Client: The target is a DUF2507 domain-containing protein from Planococcaceae: MSQELTQNVSAFGYELIRDHILSSILGKNEEDILYWAGKELARKFPATTIEEVLQFFADASWGILTLDKQSKDEAFFTLSGAEDLLHITHRCFRLEAGFLAEQHQNMSGLLTECLDDKHERKNSVTFHVKWDLKDPIER

The starting nanobody, numbered sequentially along its chain, is: QLQLVESGGGLVQAGGSLRLSCTASGSAFFMGWFRQGPGKEREFVAVINVTSGSTYYVDSVKGRFTISRDNAKNTLYLQMNSLKSEDTAVYYCAALTIGNPPSIYWGKGTRVTVSS

Backbone model:
């Protein structure tokens, strides 16, 4: 019974948790807590390739994530989707930013952080992932 | 239904210590503490990842409060040291389960009063 329910969740159920309940209970701490939680989530679902990260976004119904460009110490991603599915005005994307930062840190071994930037007119979010080539993470 | 039962609240003098407990009837991914002071909205205090042990605290309690968990007893703790009158609140245990959709569960709360 419960496994069939977990495979068929409605978009409304996800929106209730993500856009209304979490925002309300976390209040002014929402951004910092969600960034931390995104990193914790990445540790539970580690990816070994960028393609696995893109697939996770699709599988989790977070939206369509694309890699726009990458250099030796930074990468830019765009998250997009239909307006009725991707609610950028109300949603805090620090969760996805933390997830991206931690996934890259796990794959590279370099200290990594991520910033998000909402583009309401385009209904998209840009993620700027930045790592430090001189600062490997401790083991 | 995950059930959460808090205990350990009470009256304590400023500068004192108190340990809150929360017993859970099942498993969660995150467990945490929130509090609601007189005339205030409920606010976040601390959270722990049940499996990894990683924690996060609101700035006002860092260095004074410690969240921890005894997995064998399925019990969450909040050790509160160097208590201040501003820590007076009803403290609520919360749990977030990972599922589809994820769910948040709350205890009924335990009252902490810090006298000056």

Consultant: All structures and outcomes here are computed predictions, not laboratory measurements.

Client: What happens with I48→F in the binder?

Consultant: It is predicted to bind far worse than the start. I48 only grazes target W36, yet with phenylalanine there the nanobody can no longer be placed reliably on the target. So marginal a contact does not explain the loss. The start remains the working design, the one each variant is built on and compared with.

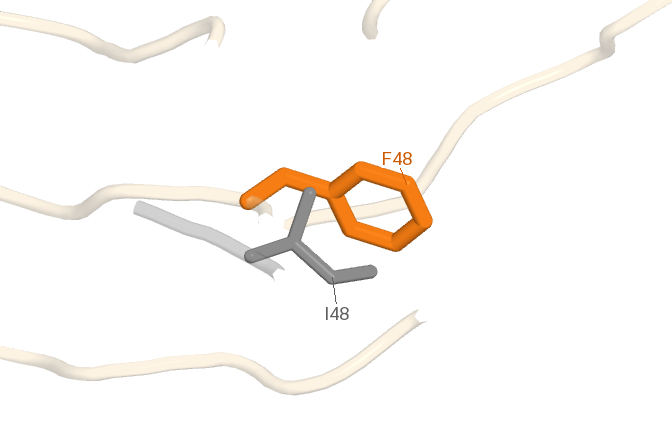
Binder mutation I48→F, with the old side chain gray and the new one orange; target residues, blue in close-ups, are too distant to appear here. Dashes in these pictures mark polar contacts in a single prediction; the text counts only contacts that most of the models share.

Client: And S54→G?

Consultant: Predicted binding is reduced. The binder's serine hydrogen-bonds to target W36 and E40, and the glycine variant's binding position is uncertain. Glycine removes the hydroxyl and loosens the backbone, either of which could be costly.

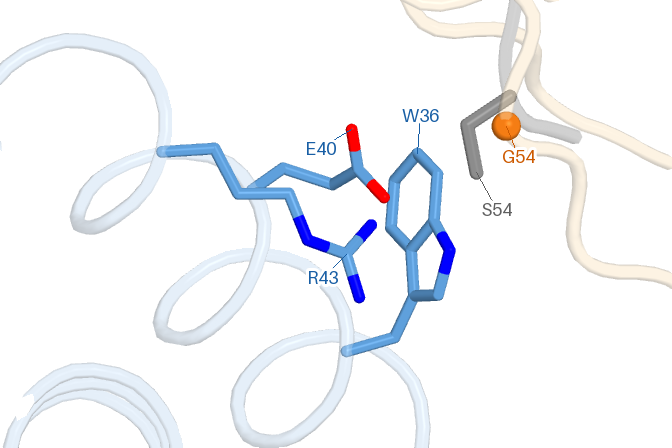
Binder mutation S54→G beside target W36, E40 and R43.

Client: What about S54→M?

Consultant: That is expected to hurt badly. No dependable complex emerges, but methionine cannot replace the hydroxyl's hydrogen bonding, and its long side chain may crowd target W36 and E40. The working design keeps serine.

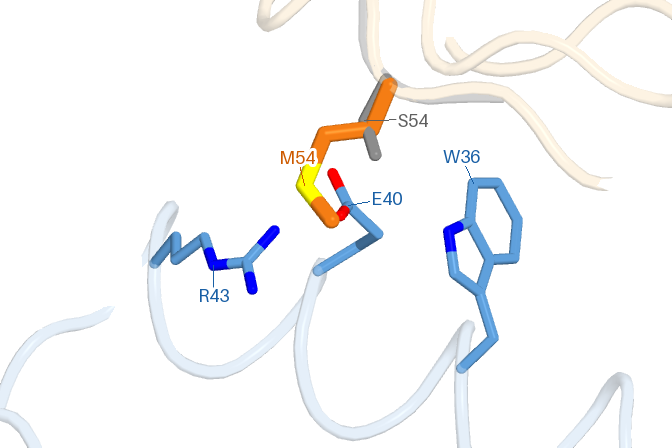
The S54→M variant laid onto the earlier design's pose, with target W36, E40 and R43.

Client: How does Y56→E fare?

Consultant: It is predicted to be very damaging. The tyrosine rests against target D32, I33 and W36, while the variant's placement is unclear. Glutamate gives up a broad aromatic surface and would bring a negative charge near the target's acidic D32, so lost packing and repulsion are both plausible causes.

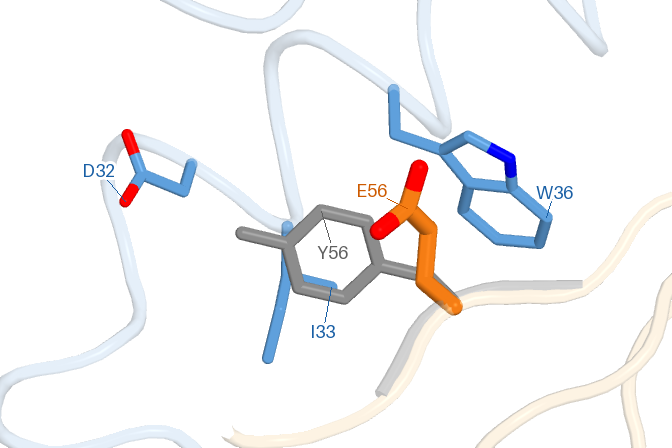
The Y56→E variant laid onto the earlier design's pose, with target D32, I33 and W36.

Client: What do T51→D and P102→V do together?

Consultant: This variant is predicted to bind better, and it becomes the working design. T51 has no consistent contact with the target, whereas aspartate just reaches target K44, where opposite charges could attract. At binder position 102, proline and valine both merely brush target I17. Because the mutations come together, neither can take the credit alone.

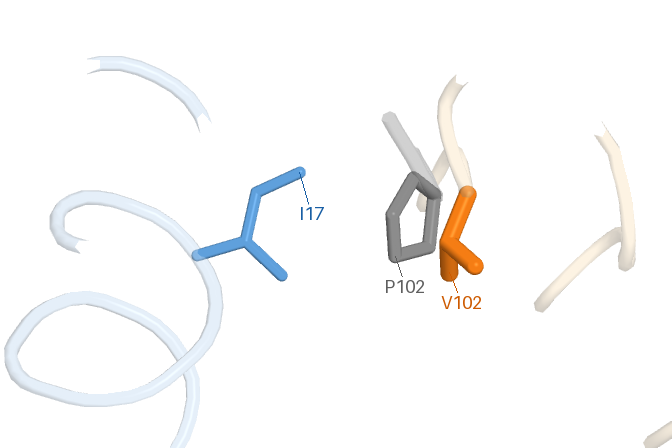
Binder mutation P102→V near target I17.

Client: What about I98→Q?

Consultant: Predicted binding is sharply reduced. I98 lies against target K44, whose charged tip sits on a long hydrocarbon stem. With glutamine, the model settles on no convincing arrangement. A polar amide is probably a poor substitute for a branched, nonpolar side chain on this surface.

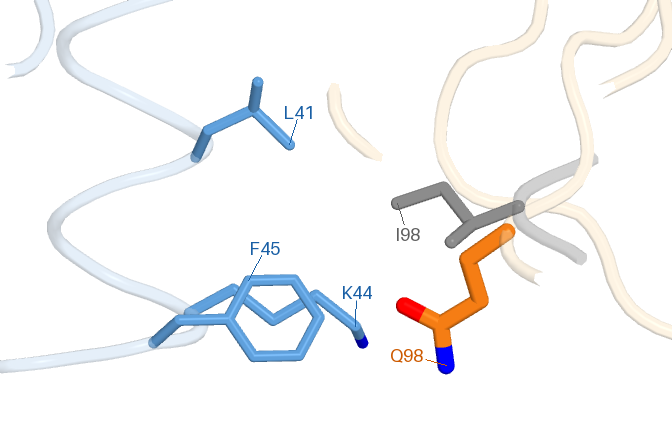
Binder mutation I98→Q with target L41, K44 and F45.

Client: And I104→L?

Consultant: It is expected to help, and it joins the working design. Isoleucine lightly touches target I21 and L22, while leucine is in similarly light contact with target I21 and I25. Elsewhere, binder D51 gains a salt bridge to target K44. The different branching may let the nanobody sit more favorably, so the benefit could be indirect.

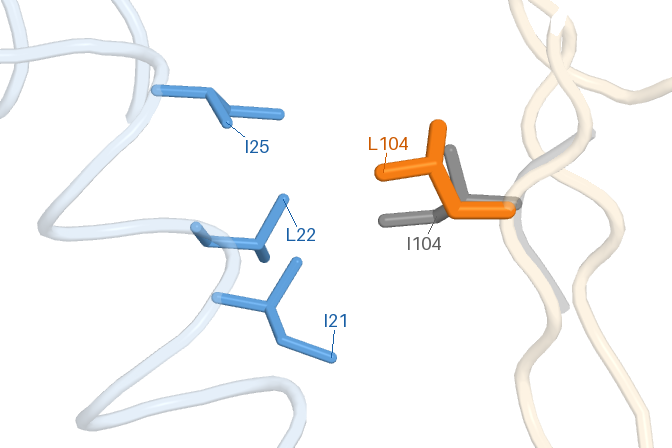
Binder mutation I104→L near target I21, L22 and I25.

Client: Back at position 98, what does I98→N do?

Consultant: The variant is predicted to bind much worse. In the working design, I98 now packs against target K44 and F45; with asparagine, the complex is too uncertain to read. Both amides fare poorly despite their different lengths, which suggests that this position needs nonpolar character.

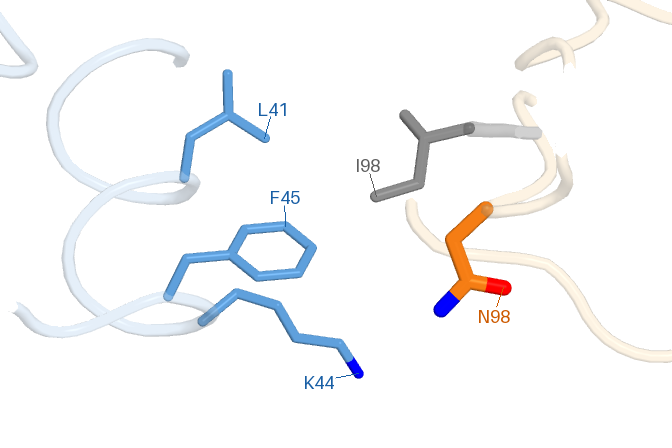
Binder mutation I98→N with target L41, K44 and F45.

Client: How about I48→Y?

Consultant: It is predicted to be tolerated, with no clear gain, so I48 stays. The faint contact with target W36 disappears, as does binder S54's hydrogen bond to that residue. Since tyrosine is accepted, bulk alone cannot account for the phenylalanine result. The two variants are built on different working designs, and the contacts leave the contrast unexplained.

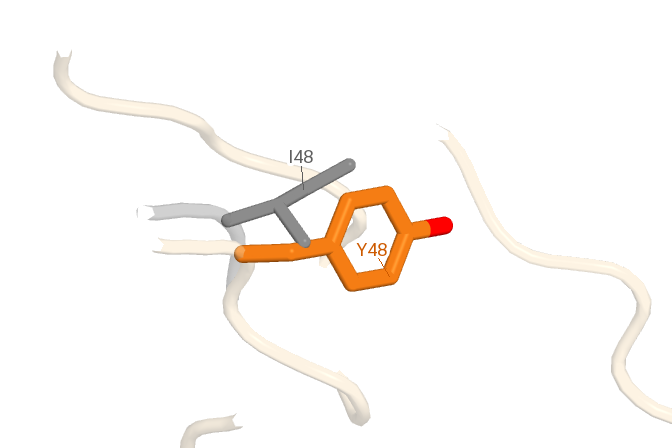
Binder mutation I48→Y, with no target residue near enough to draw.

Client: What happens with F29→S?

Consultant: That is expected to hurt a great deal. The binder's phenylalanine spans E40, L41 and K44 on a target helix, and the serine variant has no reliable placement. A small polar side chain presumably leaves that surface uncovered.

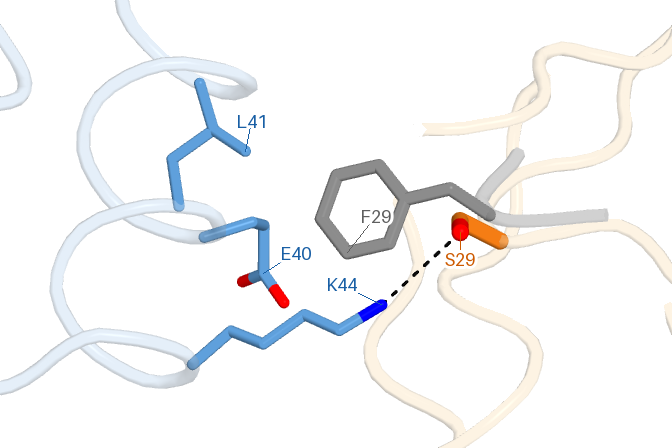
Binder mutation F29→S with target E40, L41 and K44.

Client: And N49→S combined with S52→D?

Consultant: Together they are predicted to be highly damaging. Serine at 49 retains asparagine's hydrogen bonding and packing with target E40 and also meets target W36. At 52, a hydrogen bond to E40 gives way to a negative charge close to that glutamate, although the aspartate does form a salt bridge with target R43. Binder Y56 also loses contact with target D32. Repulsion is a likely contributor, but this variant does not separate the two mutations.

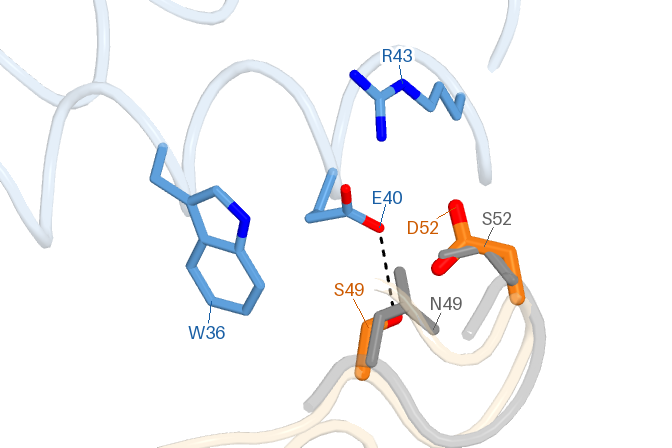
Binder mutations N49→S and S52→D with target W36, E40 and R43.

Client: What does S54→D do?

Consultant: It is predicted to bind worse. Serine's hydrogen bonds to target W36 and E40 vanish, and aspartate presses against the similarly charged E40. It gains a salt bridge to target R43, which apparently does not compensate, and binder N100 loses its packing against target V9. Alongside glycine and methionine, this points to a preference for a small, neutral hydrogen-bonding group.

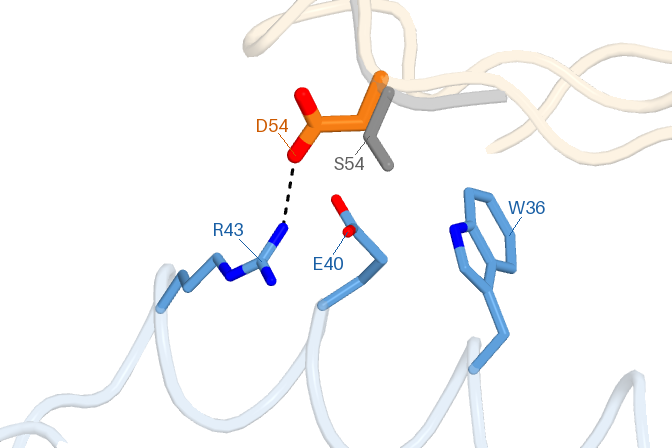
Binder mutation S54→D with target W36, E40 and R43.

Client: What about F29→Y?

Consultant: Predicted binding is greatly reduced. Tyrosine stays against target K44 and hydrogen-bonds to the backbone of target E40, but loses phenylalanine's packing with E40 and L41. Elsewhere, binder N49 gains contact with target W36, and binder N100 loses its packing with target V9. Accommodating the hydroxyl may displace the ring, at a cost that the new hydrogen bond does not repay.

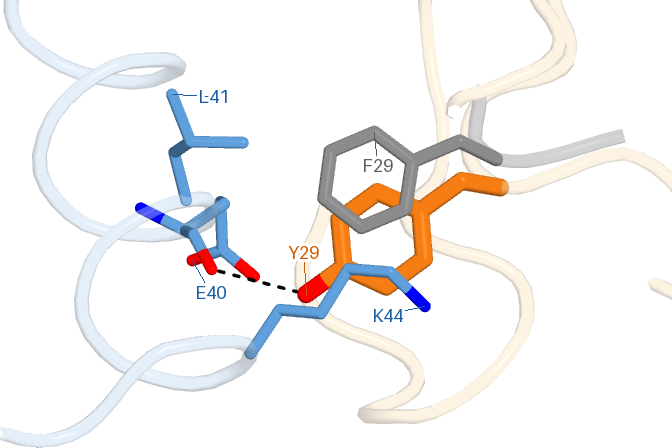
Binder mutation F29→Y with target E40, L41 and K44.

Client: How does N100→G fare?

Consultant: Predicted binding is essentially unchanged. Asparagine leans on target V9, while glycine makes no lasting target contact, so that interaction seems to contribute little. The working design retains N100.

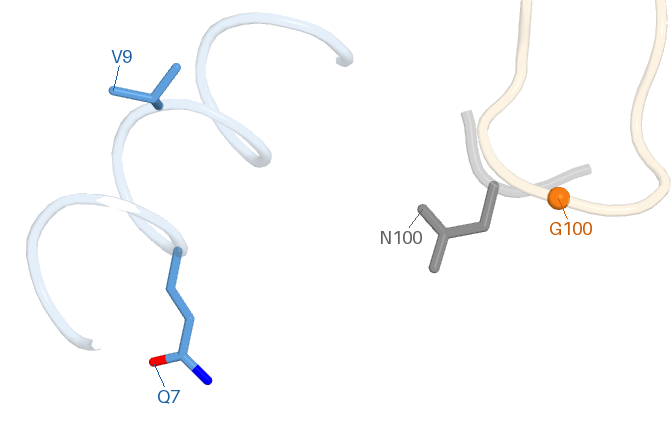
Binder mutation N100→G near target Q7 and V9.

Client: And N49→F with V102→Y?

Consultant: This pair is predicted to bind far worse. In the working design, N49 touches and hydrogen-bonds to target E40, and V102 skims target I17. The variant gives no trustworthy complex. A ring at 49 might crowd the target helix, but the tyrosine could also be responsible.

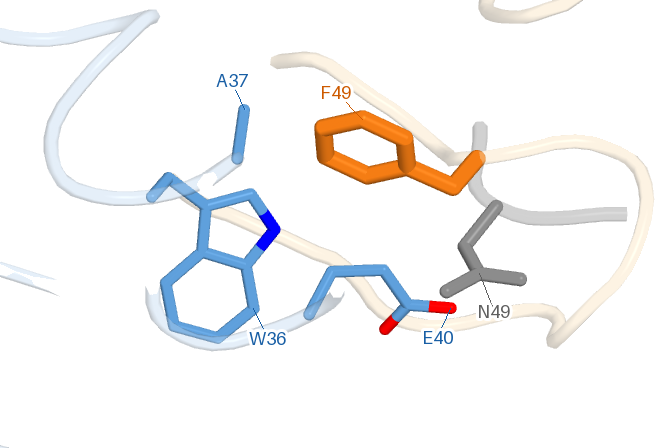
Binder mutation N49→F with target W36, A37 and E40.

Client: What happens with F30→Y?

Consultant: It is expected to hurt severely. F30 nestles against target W36, A37 and E40, and with tyrosine the nanobody's position becomes uncertain. The only addition is a hydroxyl, so the site may lack either room or a hydrogen-bond partner for it.

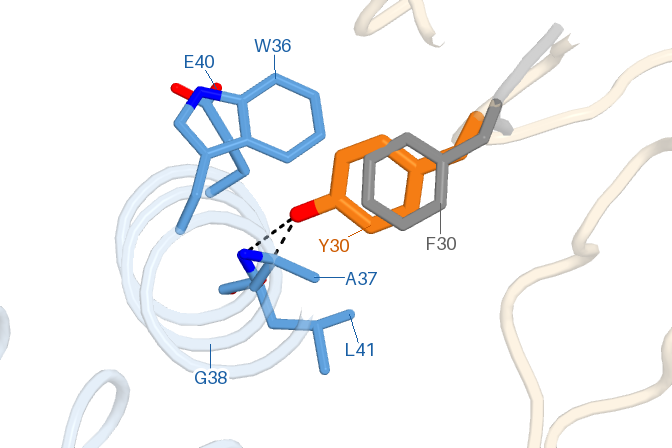
Binder mutation F30→Y with target W36, A37, G38, E40 and L41.

Client: How about V47→L together with N49→Y?

Consultant: The combination is predicted to be strongly damaging. V47 sits against target W36 and N49 against target E40, but the variant's contacts cannot be read with confidence. Both side chains grow beside the same helix, which makes crowding plausible without showing which mutation is to blame.

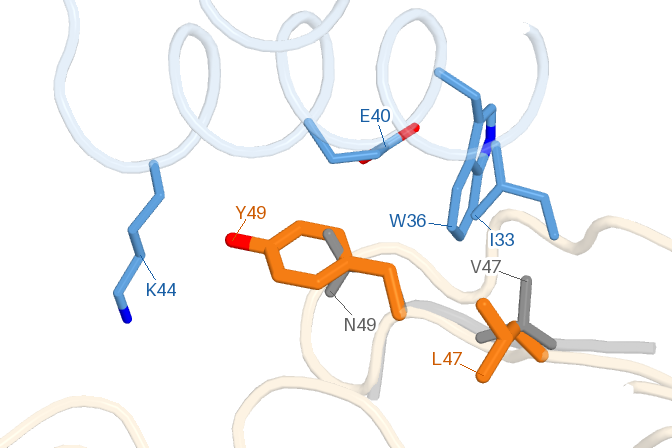
Binder mutations V47→L and N49→Y with target I33, W36, E40 and K44.

Client: And N49→A?

Consultant: Predicted binding is improved, and the mutation enters the working design. Alanine gives up the hydrogen bond to target E40 but packs against both E40 and W36. Binder S54 also gains packing with target W36, while binder I98 loses its packing with target K44. A small methyl group may permit a snugger fit, and with binder S52 and S54 still hydrogen-bonding to E40, asparagine's bond appears dispensable.

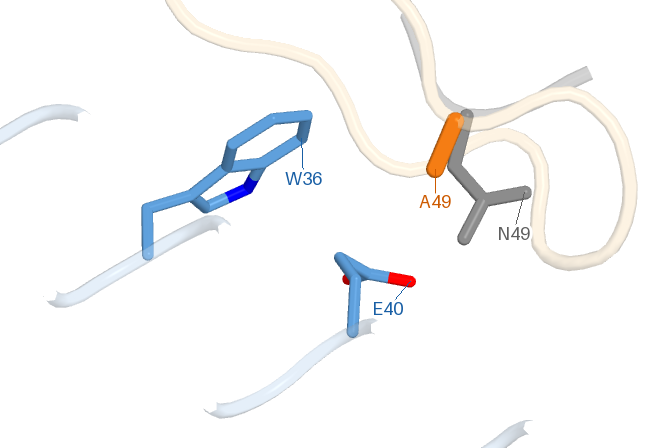
Binder mutation N49→A with target W36 and E40.

Client: Which design ranks highest overall?

Consultant: The one carrying N49→A, T51→D, P102→V and I104→L. It is predicted to bind far better than the start, and its complex is modelled with confidence.

Its sequence is: QLQLVESGGGLVQAGGSLRLSCTASGSAFFMGWFRQGPGKEREFVAVIAVDSGSTYYVDSVKGRFTISRDNAKNTLYLQMNSLKSEDTAVYYCAALTIGNPVSLYWGKGTRVTVSS

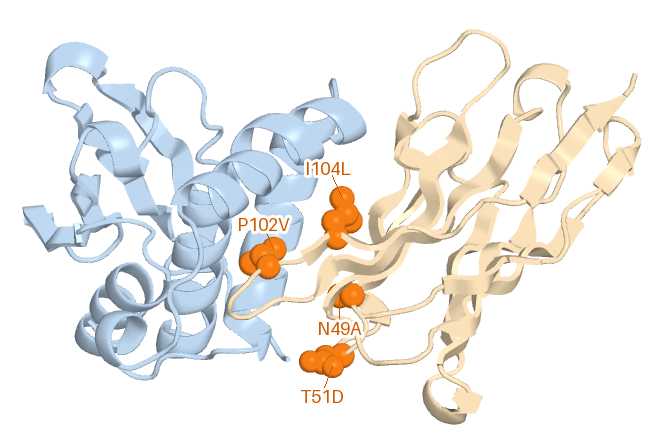
The whole final complex, with the target pale blue, the binder pale orange and the side chains that differ from the start as orange spheres.

Client: So what does this target want from a binder?

Consultant: The predictions favor close, largely nonpolar packing along the target's helical surface around W36, E40 and K44. Binder F29 covers target E40, L41 and K44; binder F30 covers target W36, A37 and E40; and binder Y56 covers target D32, I33 and W36. Binder I98 supplies a nonpolar side chain against target L41 and F45. Binder F34, F44 and W106 pack against the patch formed by target I25, L26 and I33, and binder V47 against target W36, though no variant isolates their contributions.

Near target E40, small neutral binder residues are favored: alanine at 49 for packing, and serines at 52 and 54 for hydrogen bonds, with firmer evidence at 54. Leucine is preferred over isoleucine at binder position 104. Binder D51 pairs with target K44, although its predicted benefit is seen only together with V102.

The predictions argue against tyrosine at binder positions 29 and 30, serine at 29, polar amides at 98, glycine or methionine at 54, and acidic side chains at 54 and 56. An acid at 52 and large rings at 49 also look risky, though both appear only in paired mutations. On this surface, a new hydrogen bond or salt bridge is not expected to pay off if it costs aromatic packing or puts a negative charge beside target E40.